Q: What surface does this 65-residue minibinder cover on its target, a pentatricopeptide repeat-containing protein from rosids?

Target, possibly a single domain: MIMLLGRNKKIDMAEELFSQVLEKGLKPDSRMCGEMIGVYLQVGMTEKAMEIYGSMKKWGCSPDKFTFTVLITNLERNGQHQQLLESLKQDCLDHVEFPDKFLKQLQQDKLPVQGDVDGSCCSKYYY

Starting binder: QREREREREEMAKILIDAIAAAVGGSKNPEEAEYLNFLAELLKDAAKNGRSFSKVFRLFIKFLLQ

Backbone model:
Amino acid sequence: MIMLLGRNKKIDMAEELFSQVLEKGLKPDSRMCGEMIGVYLQVGMTEKAMEIYGSMKKWGCSPDKFTFTVLITNLERNGQHQQLLESLKQDCLDHVEFPDKFLKQLQQDKLPVQGDVDGSCCSKYYY
Amino acid sequence: QREREREREEMAKILIDAIAAAVGGSKNPEEAEYLNFLAELLKDAAKNGRSFSKVFRLFIKFLLQ
Repeated sequence: MIMLLGRNKKIDMAEELFSQVLEKGLKPDSRMCGEMIGVYLQVGMTEKAMEIYGSMKKWGCSPDKFTFTVLITNLERNGQHQQLLESLKQDCLDHVEFPDKFLKQLQQDKLPVQGDVDGSCCSKYYY
Repeated sequence: QREREREREEMAKILIDAIAAAVGGSKNPEEAEYLNFLAELLKDAAKNGRSFSKVFRLFIKFLLQ
């Protein structure tokens, strides 16, 4: 409860910053969008993350490797959005070079290995 | 061309104002010092014509700590 209130205040600050960018008619780039997507996914606000993802084309940017890494790894960790996850993997085919290799790499970095605990690798993609 | 320069100036203004607001809300001098460092990174990027995405990313990471 208390941690959710603290995160909501920090999310509000991040939201306000991003909203000011949009209100001024500025176009966020793909990395800025991916950072905000990560913000929303970190607190379980998947609908808002997908609103940013869906708006990227109208802002003149496209999802890149960073965007799909953030989306796919967080949604796989949560385990709740299987249909959305499959849709994102299909979208990845149109936006990332060598998408089969990219998706395979994401899966290998997530595999739990008994003696090989490299949480920093997974943490890097989750924020 | 001139539209891009105006957009850069507005982006820098938005970022510097947000960092300044976070400095005013910081609870300890270490956070304020880090935020002042981010402000210096922003000024350096503006001076050298670089993208502000790095400063944006570091600031977002600070907010989520």

A: It covers a mostly helical surface, where target Ala14, Leu17, Val21, Met32 and Met36, together with Leu26 in a loop, form a nonpolar patch. Charged target residues, including Lys10, Lys24, Asp29, Arg31 and Glu35, also line the site. The binder lays its first and third helices across it. All structures and outcomes here come from computed predictions, not from measurements.

Q: The first step is p.Leu63Asp. Binder Leu63, in the third helix, rests against target Met13 and Ala14. How does the replacement change predicted affinity?

A: It probably lowers it, so the starting design stays. The variant has no reliably modelled binding arrangement. A likely reason is the cost of pulling a charged carboxylate out of water to face nonpolar side chains.

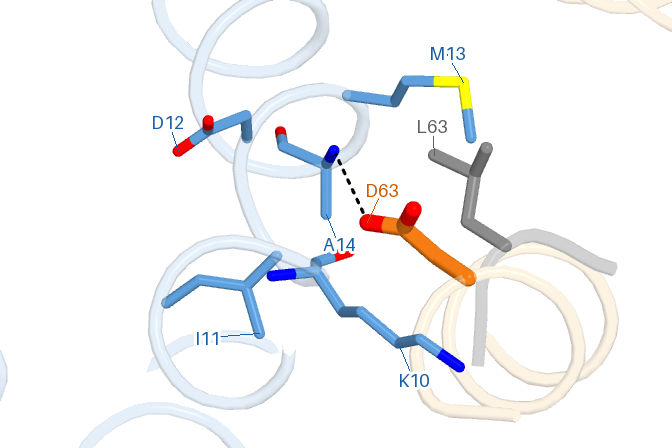
Binder p.Leu63Asp, with the old side chain gray, the new one orange, and target residues, including Lys10, Met13 and Ala14, blue. These views use one predicted model apiece and draw its polar contacts as dashes; the text follows the consensus of the predictions, so the two can differ.

Q: Binder Phe59, on the same helix, touches target Leu17. Is p.Phe59Trp predicted to improve on the starting design?

A: No, it is a large step backward and is dropped. Where this variant sits is uncertain. Both side chains are aromatic, so the trouble may be the size and shape of tryptophan's double ring.

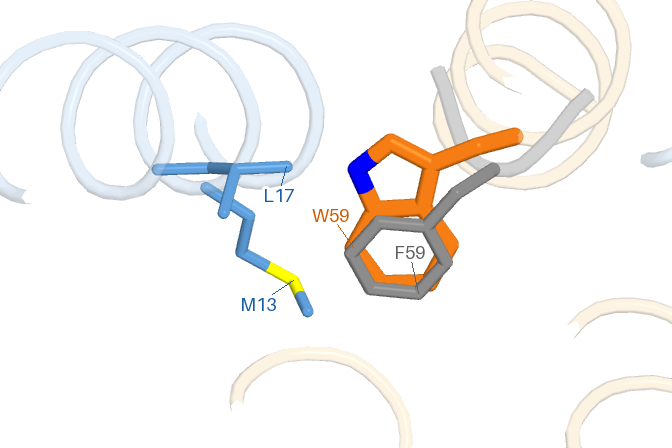
Binder p.Phe59Trp with target Met13 and Leu17.

Q: The binder's terminal Gln65 makes a backbone hydrogen bond to target Lys10. Does p.Gln65Thr give better predicted affinity?

A: No, about equal affinity, and glutamine stays. Threonine makes the same bond, which plausibly depends little on the side chain because it comes from the backbone.

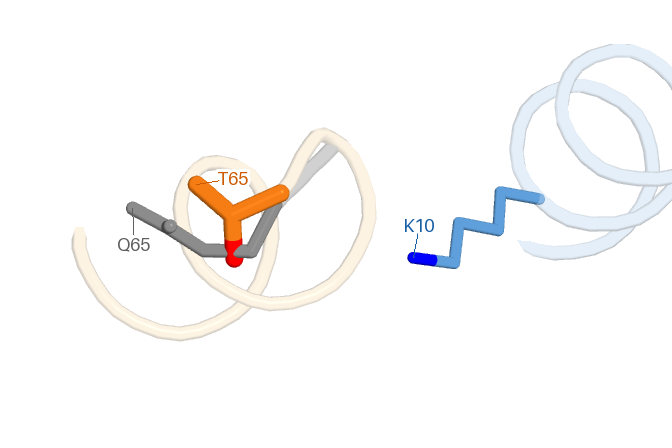
Binder p.Gln65Thr with target Lys10.

Q: In the first helix, binder Leu15 lies against target Leu17. Should p.Leu15Trp go into affinity maturation?

A: No, it is predicted to undermine binding severely. No dependable placement emerges, so its contacts are unknown. Tryptophan may simply need more room than leucine has here.

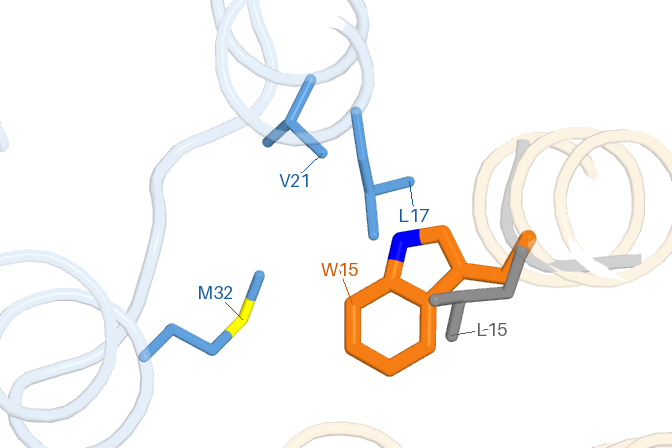
Binder p.Leu15Trp laid onto the earlier design's pose, with target Leu17, Val21 and Met32.

Q: Binder Glu10, also in the first helix, touches target Leu26. Is p.Glu10Ile expected to enhance or reduce affinity?

A: It is expected to enhance it, and this becomes the best design so far. Ile10 keeps the contact with target Leu26 and adds Lys24. A nonpolar side chain probably suits the leucine and the lysine's hydrocarbon stem better than a carboxylate does.

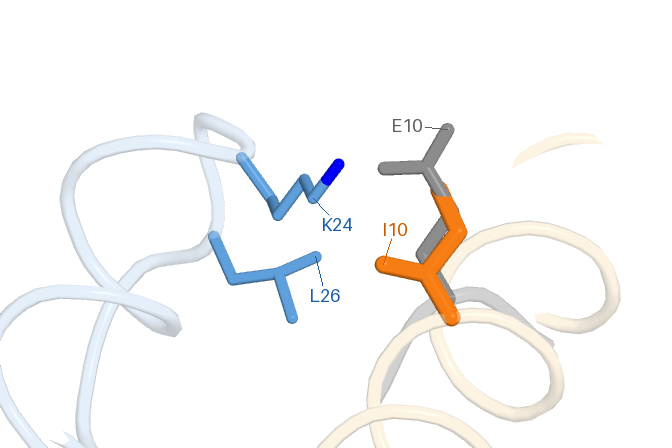
Binder p.Glu10Ile with target Lys24 and Leu26.

Q: With Ile10 carried forward, the next step is p.Ile14Trp. Binder Ile14, one helical turn along, nestles against target Gln20, Val21 and Lys24. How does predicted affinity change?

A: It probably falls sharply, so Ile14 stays. The variant cannot be placed with confidence. The space among those target residues may fit a compact branched side chain but not a broad, rigid ring.

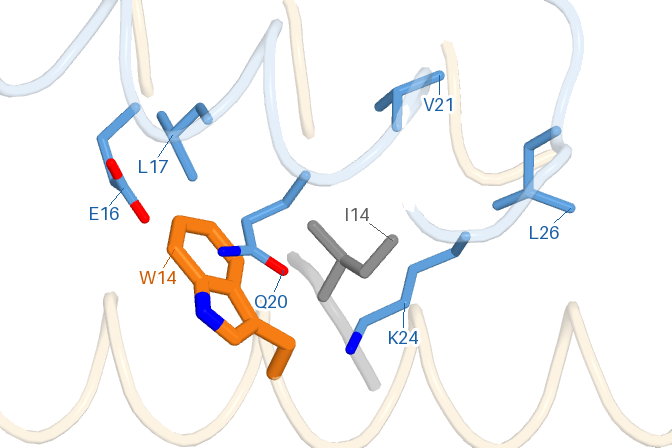
Binder p.Ile14Trp with target residues including Leu17, Gln20, Val21 and Lys24.

Q: Binder Leu63 now touches target Lys10 as well as Met13 and Ala14. Is p.Leu63Ile predicted to improve on the best design so far?

A: No, it is roughly equal and is not kept. Ile63 holds target Met13 and Ala14 but loses Lys10, while binder Leu64 picks up target Lys10 and Ile11. A side chain of the same size and character seems merely to redistribute the packing.

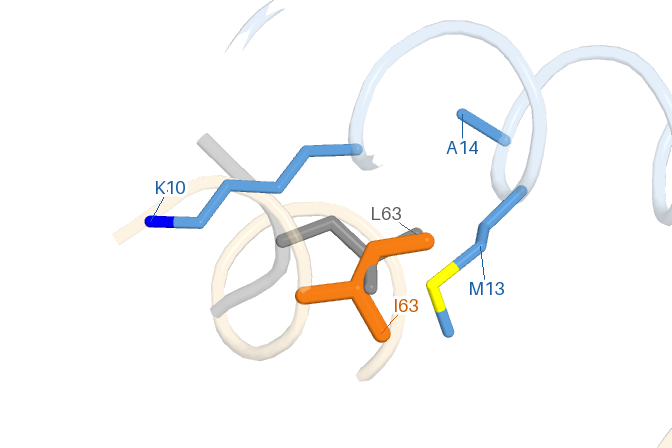
Binder p.Leu63Ile with target Lys10, Met13 and Ala14.

Q: Binder Asn36, in the second helix, has no consistent contact with the target. Does p.Asn36Lys give better predicted affinity?

A: No, about equal affinity, so Asn36 remains. Lysine finds no lasting partner either, presumably because the position lies away from the interface.

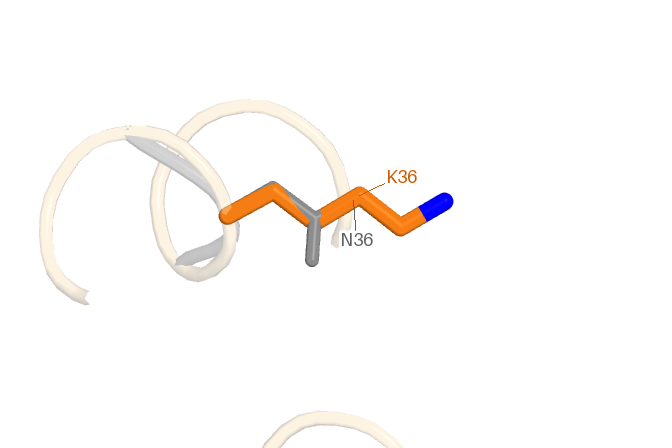
Binder p.Asn36Lys, with the old binder laid onto the new pose and no target residue close enough to draw.

Q: Binder Glu7, in the first helix, leans on target Leu26. Should p.Glu7Asp go into affinity maturation?

A: It is optional, as modelled binding seems unaffected, and Glu7 stays. Aspartate has the same charge and still reaches target Leu26, which suggests that glutamate's extra length adds little.

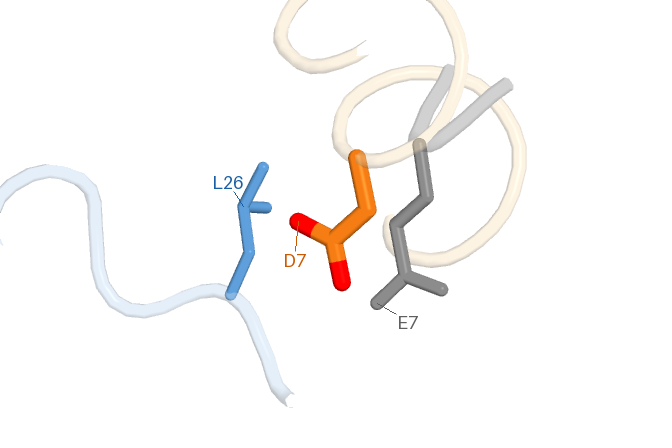
Binder p.Glu7Asp with target Leu26.

Q: Farther along that helix, binder Gly25 makes no persistent target contact. Is p.Gly25Asp expected to enhance or reduce affinity?

A: It is expected to do neither, and glycine is retained. Asp25 does form a salt bridge with target Lys9. Such a pair may gain little if water already solvates both charges well.

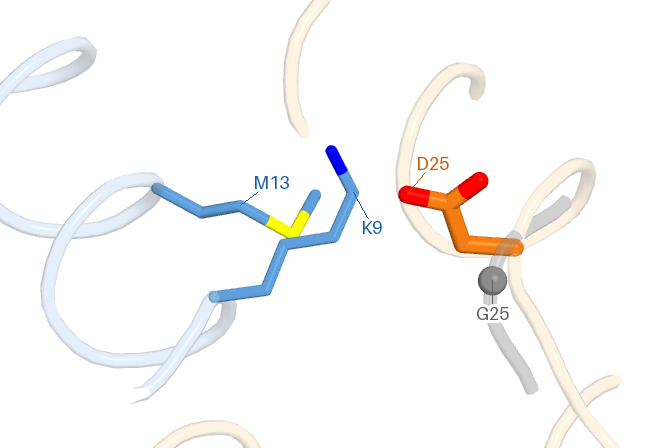
Binder p.Gly25Asp with target Lys9 and Met13.

Q: Back at binder Ile14, against target Gln20, Val21 and Lys24, how does p.Ile14Tyr change predicted affinity?

A: It probably lowers it greatly, and the replacement is discarded. There is no trustworthy arrangement to read contacts from. Tyrosine and tryptophan fare alike, strengthening the inference that large aromatic rings do not fit here.

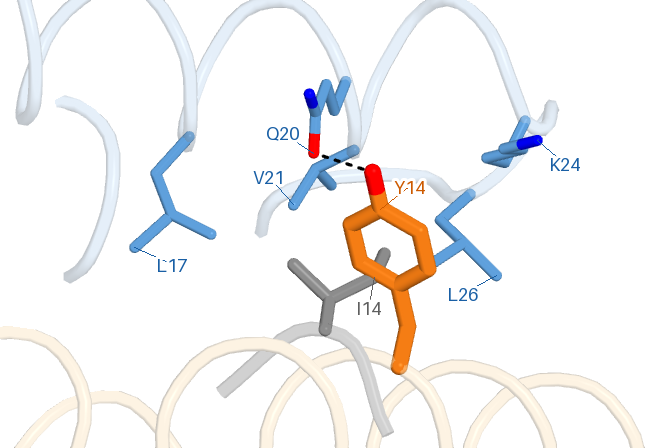
Binder p.Ile14Tyr with target residues including Gln20, Val21 and Lys24.

Q: Is p.Leu63Arg, replacing the binder leucine that meets target Lys10, Met13 and Ala14, predicted to be an improvement?

A: No, it is a step backward, so leucine stays. Arg63 touches only target Met13, and binder Phe56 loses a contact with target Glu35. Since aspartate also fares worse and isoleucine is tolerated, this spot appears to prefer a nonpolar side chain to either charge.

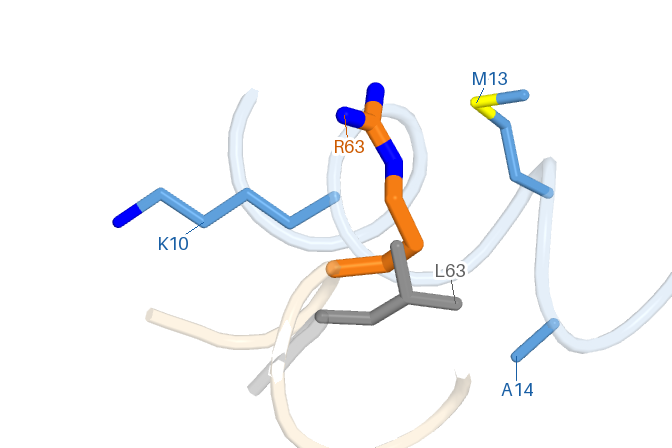
Binder p.Leu63Arg with target Lys10, Met13 and Ala14.

Q: Binder Ser53, in the third helix, hydrogen bonds to Asp29 in a target loop. Does p.Ser53Leu give better predicted affinity?

A: No, about equal affinity, and serine remains. Leu53 trades the hydrogen bond for packing against target Arg31, while binder Phe56 loses touch with target Met36. The gain and the losses may cancel.

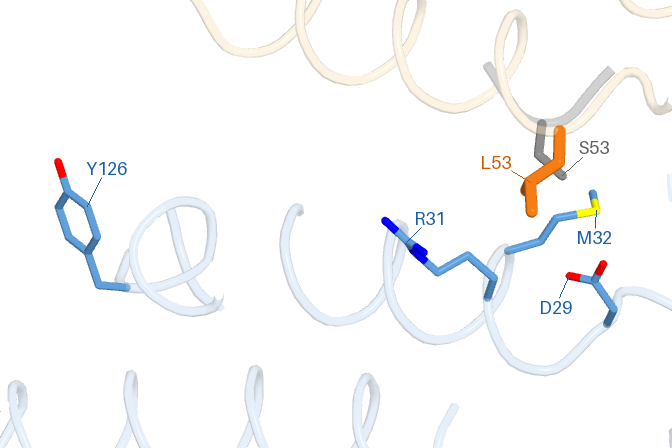
Binder p.Ser53Leu with target Asp29, Arg31, Met32 and Tyr126.

Q: Returning to binder Glu7 and its contact with target Leu26, should p.Glu7Tyr go into affinity maturation?

A: It is optional, since predicted binding hardly moves, and it is not carried forward. Tyr7 keeps target Leu26 and adds a hydrogen bond to the backbone of target Lys27. The contacts do not explain why that brings no benefit.

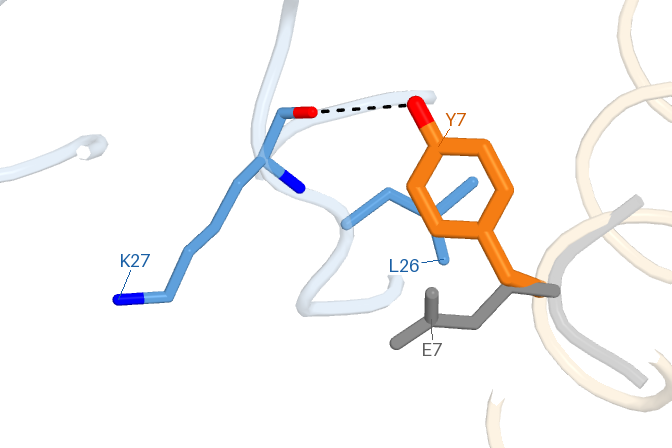
Binder p.Glu7Tyr with target Leu26 and Lys27.

Q: Binder Arg57, in the third helix, lies against target Glu35 and close to the like charge of target Arg31. Is p.Arg57Val expected to enhance or reduce affinity?

A: It is expected to enhance it greatly, and Val57 joins Ile10 in the best design so far. Valine fits against both target Arg31 and Glu35. Binder Phe56 gains target Phe18 while losing Glu35, and binder Ile60 gains target Glu35 and Met36. Removing charge repulsion and bulk probably lets the helix settle more snugly.

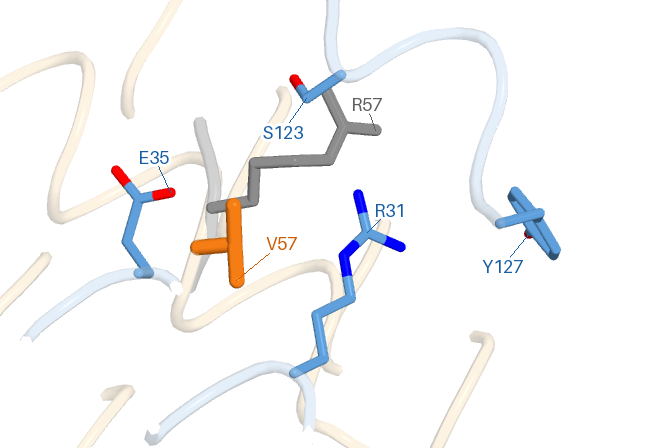
Binder p.Arg57Val with target Arg31, Glu35, Ser123 and Tyr127.

Q: In that design, binder Leu41 of the second helix has no stable target contact. How does p.Leu41Glu change predicted affinity?

A: It probably leaves it unchanged, and Leu41 stays. Glutamate does not engage the target consistently either, which likely explains why so different a side chain matters so little.

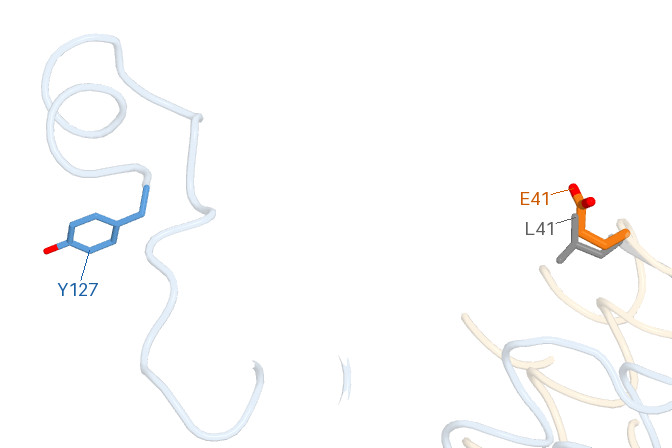
Binder p.Leu41Glu with target Tyr127.

Q: With Val57 present, binder Leu63 touches target Met13 and Ala14. Is p.Leu63Ile predicted to be an improvement in this setting?

A: No, it is again roughly equal, and leucine is kept. Ile63 meets target Lys10 and Met13 this time. Nonpolar character seems to count for more here than the exact branching.

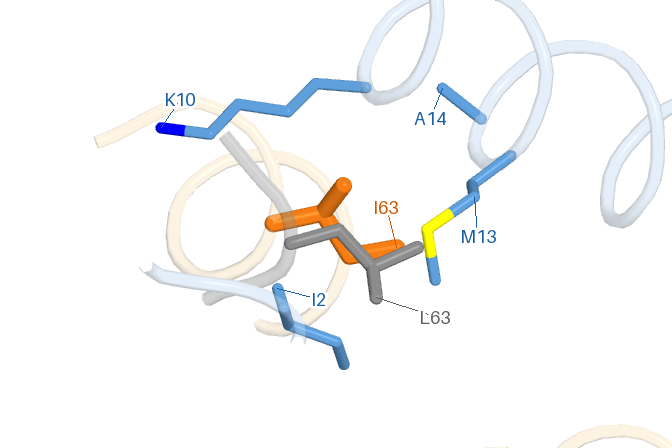
Binder p.Leu63Ile with target Ile2, Lys10, Met13 and Ala14.

Q: Binder Val57 sits against target Arg31 and Glu35. Does p.Val57Ile give better predicted affinity than the best design so far?

A: No, poorer affinity, so valine stays. Isoleucine touches the same residues, so the contacts alone do not account for the loss. Its extra carbon may crowd the site, which would fit valine also outperforming the larger arginine.

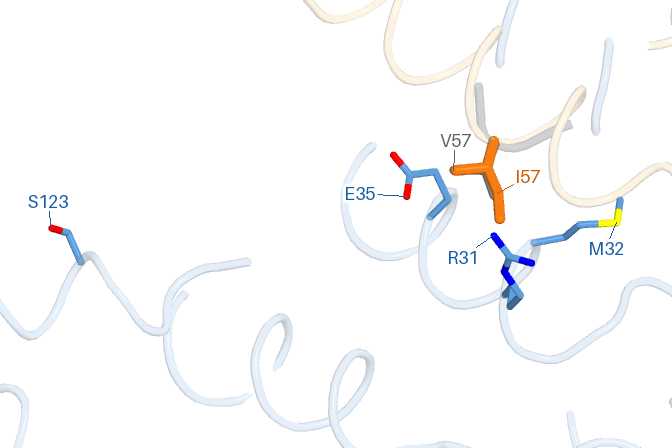
Binder p.Val57Ile with target Arg31, Met32, Glu35 and Ser123.

Q: Binder Met11, in the first helix, reaches target Val21, Leu26 and Met32. Should p.Met11Val go into affinity maturation?

A: No, it is predicted to undermine binding. Val11 keeps target Val21 and Leu26 but misses Met32. Binder Glu7 and Ile10 also lose target Leu26, and binder Ile14 loses target Val21. Methionine's long, flexible side chain may help seat this whole stretch of helix.

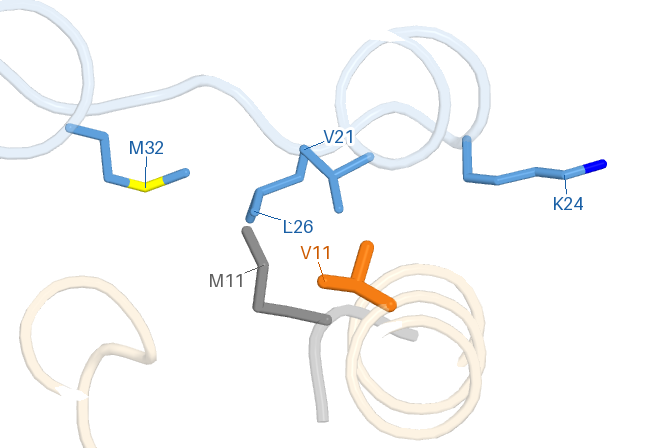
Binder p.Met11Val with target Val21, Lys24, Leu26 and Met32.

Q: Which design is best overall?

A: The one carrying p.Glu10Ile/p.Arg57Val. Its predicted binding is far better than the starting design's, and its interface is modelled with confidence.

Final binder: QREREREREIMAKILIDAIAAAVGGSKNPEEAEYLNFLAELLKDAAKNGRSFSKVFVLFIKFLLQ

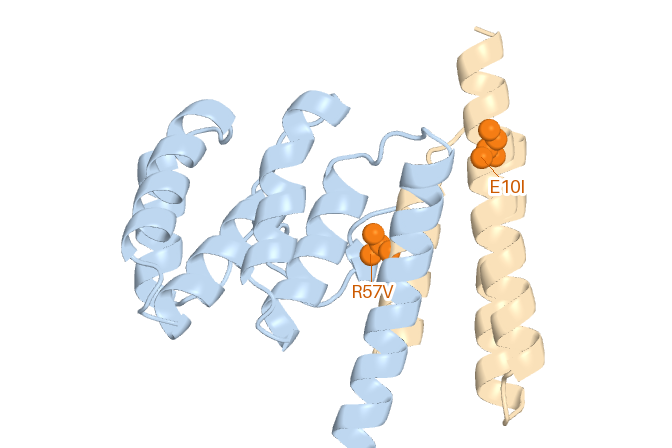
The whole final complex, with the target pale blue, the binder pale orange and the side chains from p.Glu10Ile/p.Arg57Val as orange spheres.

Q: What does this target want from a binder?

A: The predictions favor nonpolar side chains of well-matched size. On the binder's first helix, that means isoleucine at position 10 against target Lys24 and Leu26, a long methionine at 11 reaching target Met32, and a compact isoleucine at 14 beside target Val21.

On the third helix, they favor a small, uncharged valine at 57 against target Arg31 and Glu35, phenylalanine at 59 on target Leu17, and leucine or isoleucine at 63 by target Met13. Binder Phe56, Ile60 and Leu64 add nonpolar packing, and binder Lys61 forms a salt bridge with target Glu35, though no step tests those positions. Binder positions 7, 25, 36, 41, 53 and 65 accept the replacements tried without benefit, even where a new hydrogen bond or salt bridge appears.

The predictions argue against tryptophan at binder positions 14, 15 and 59, tyrosine at 14, either charge at 63, arginine or even isoleucine at 57, and shortening Met11 to valine.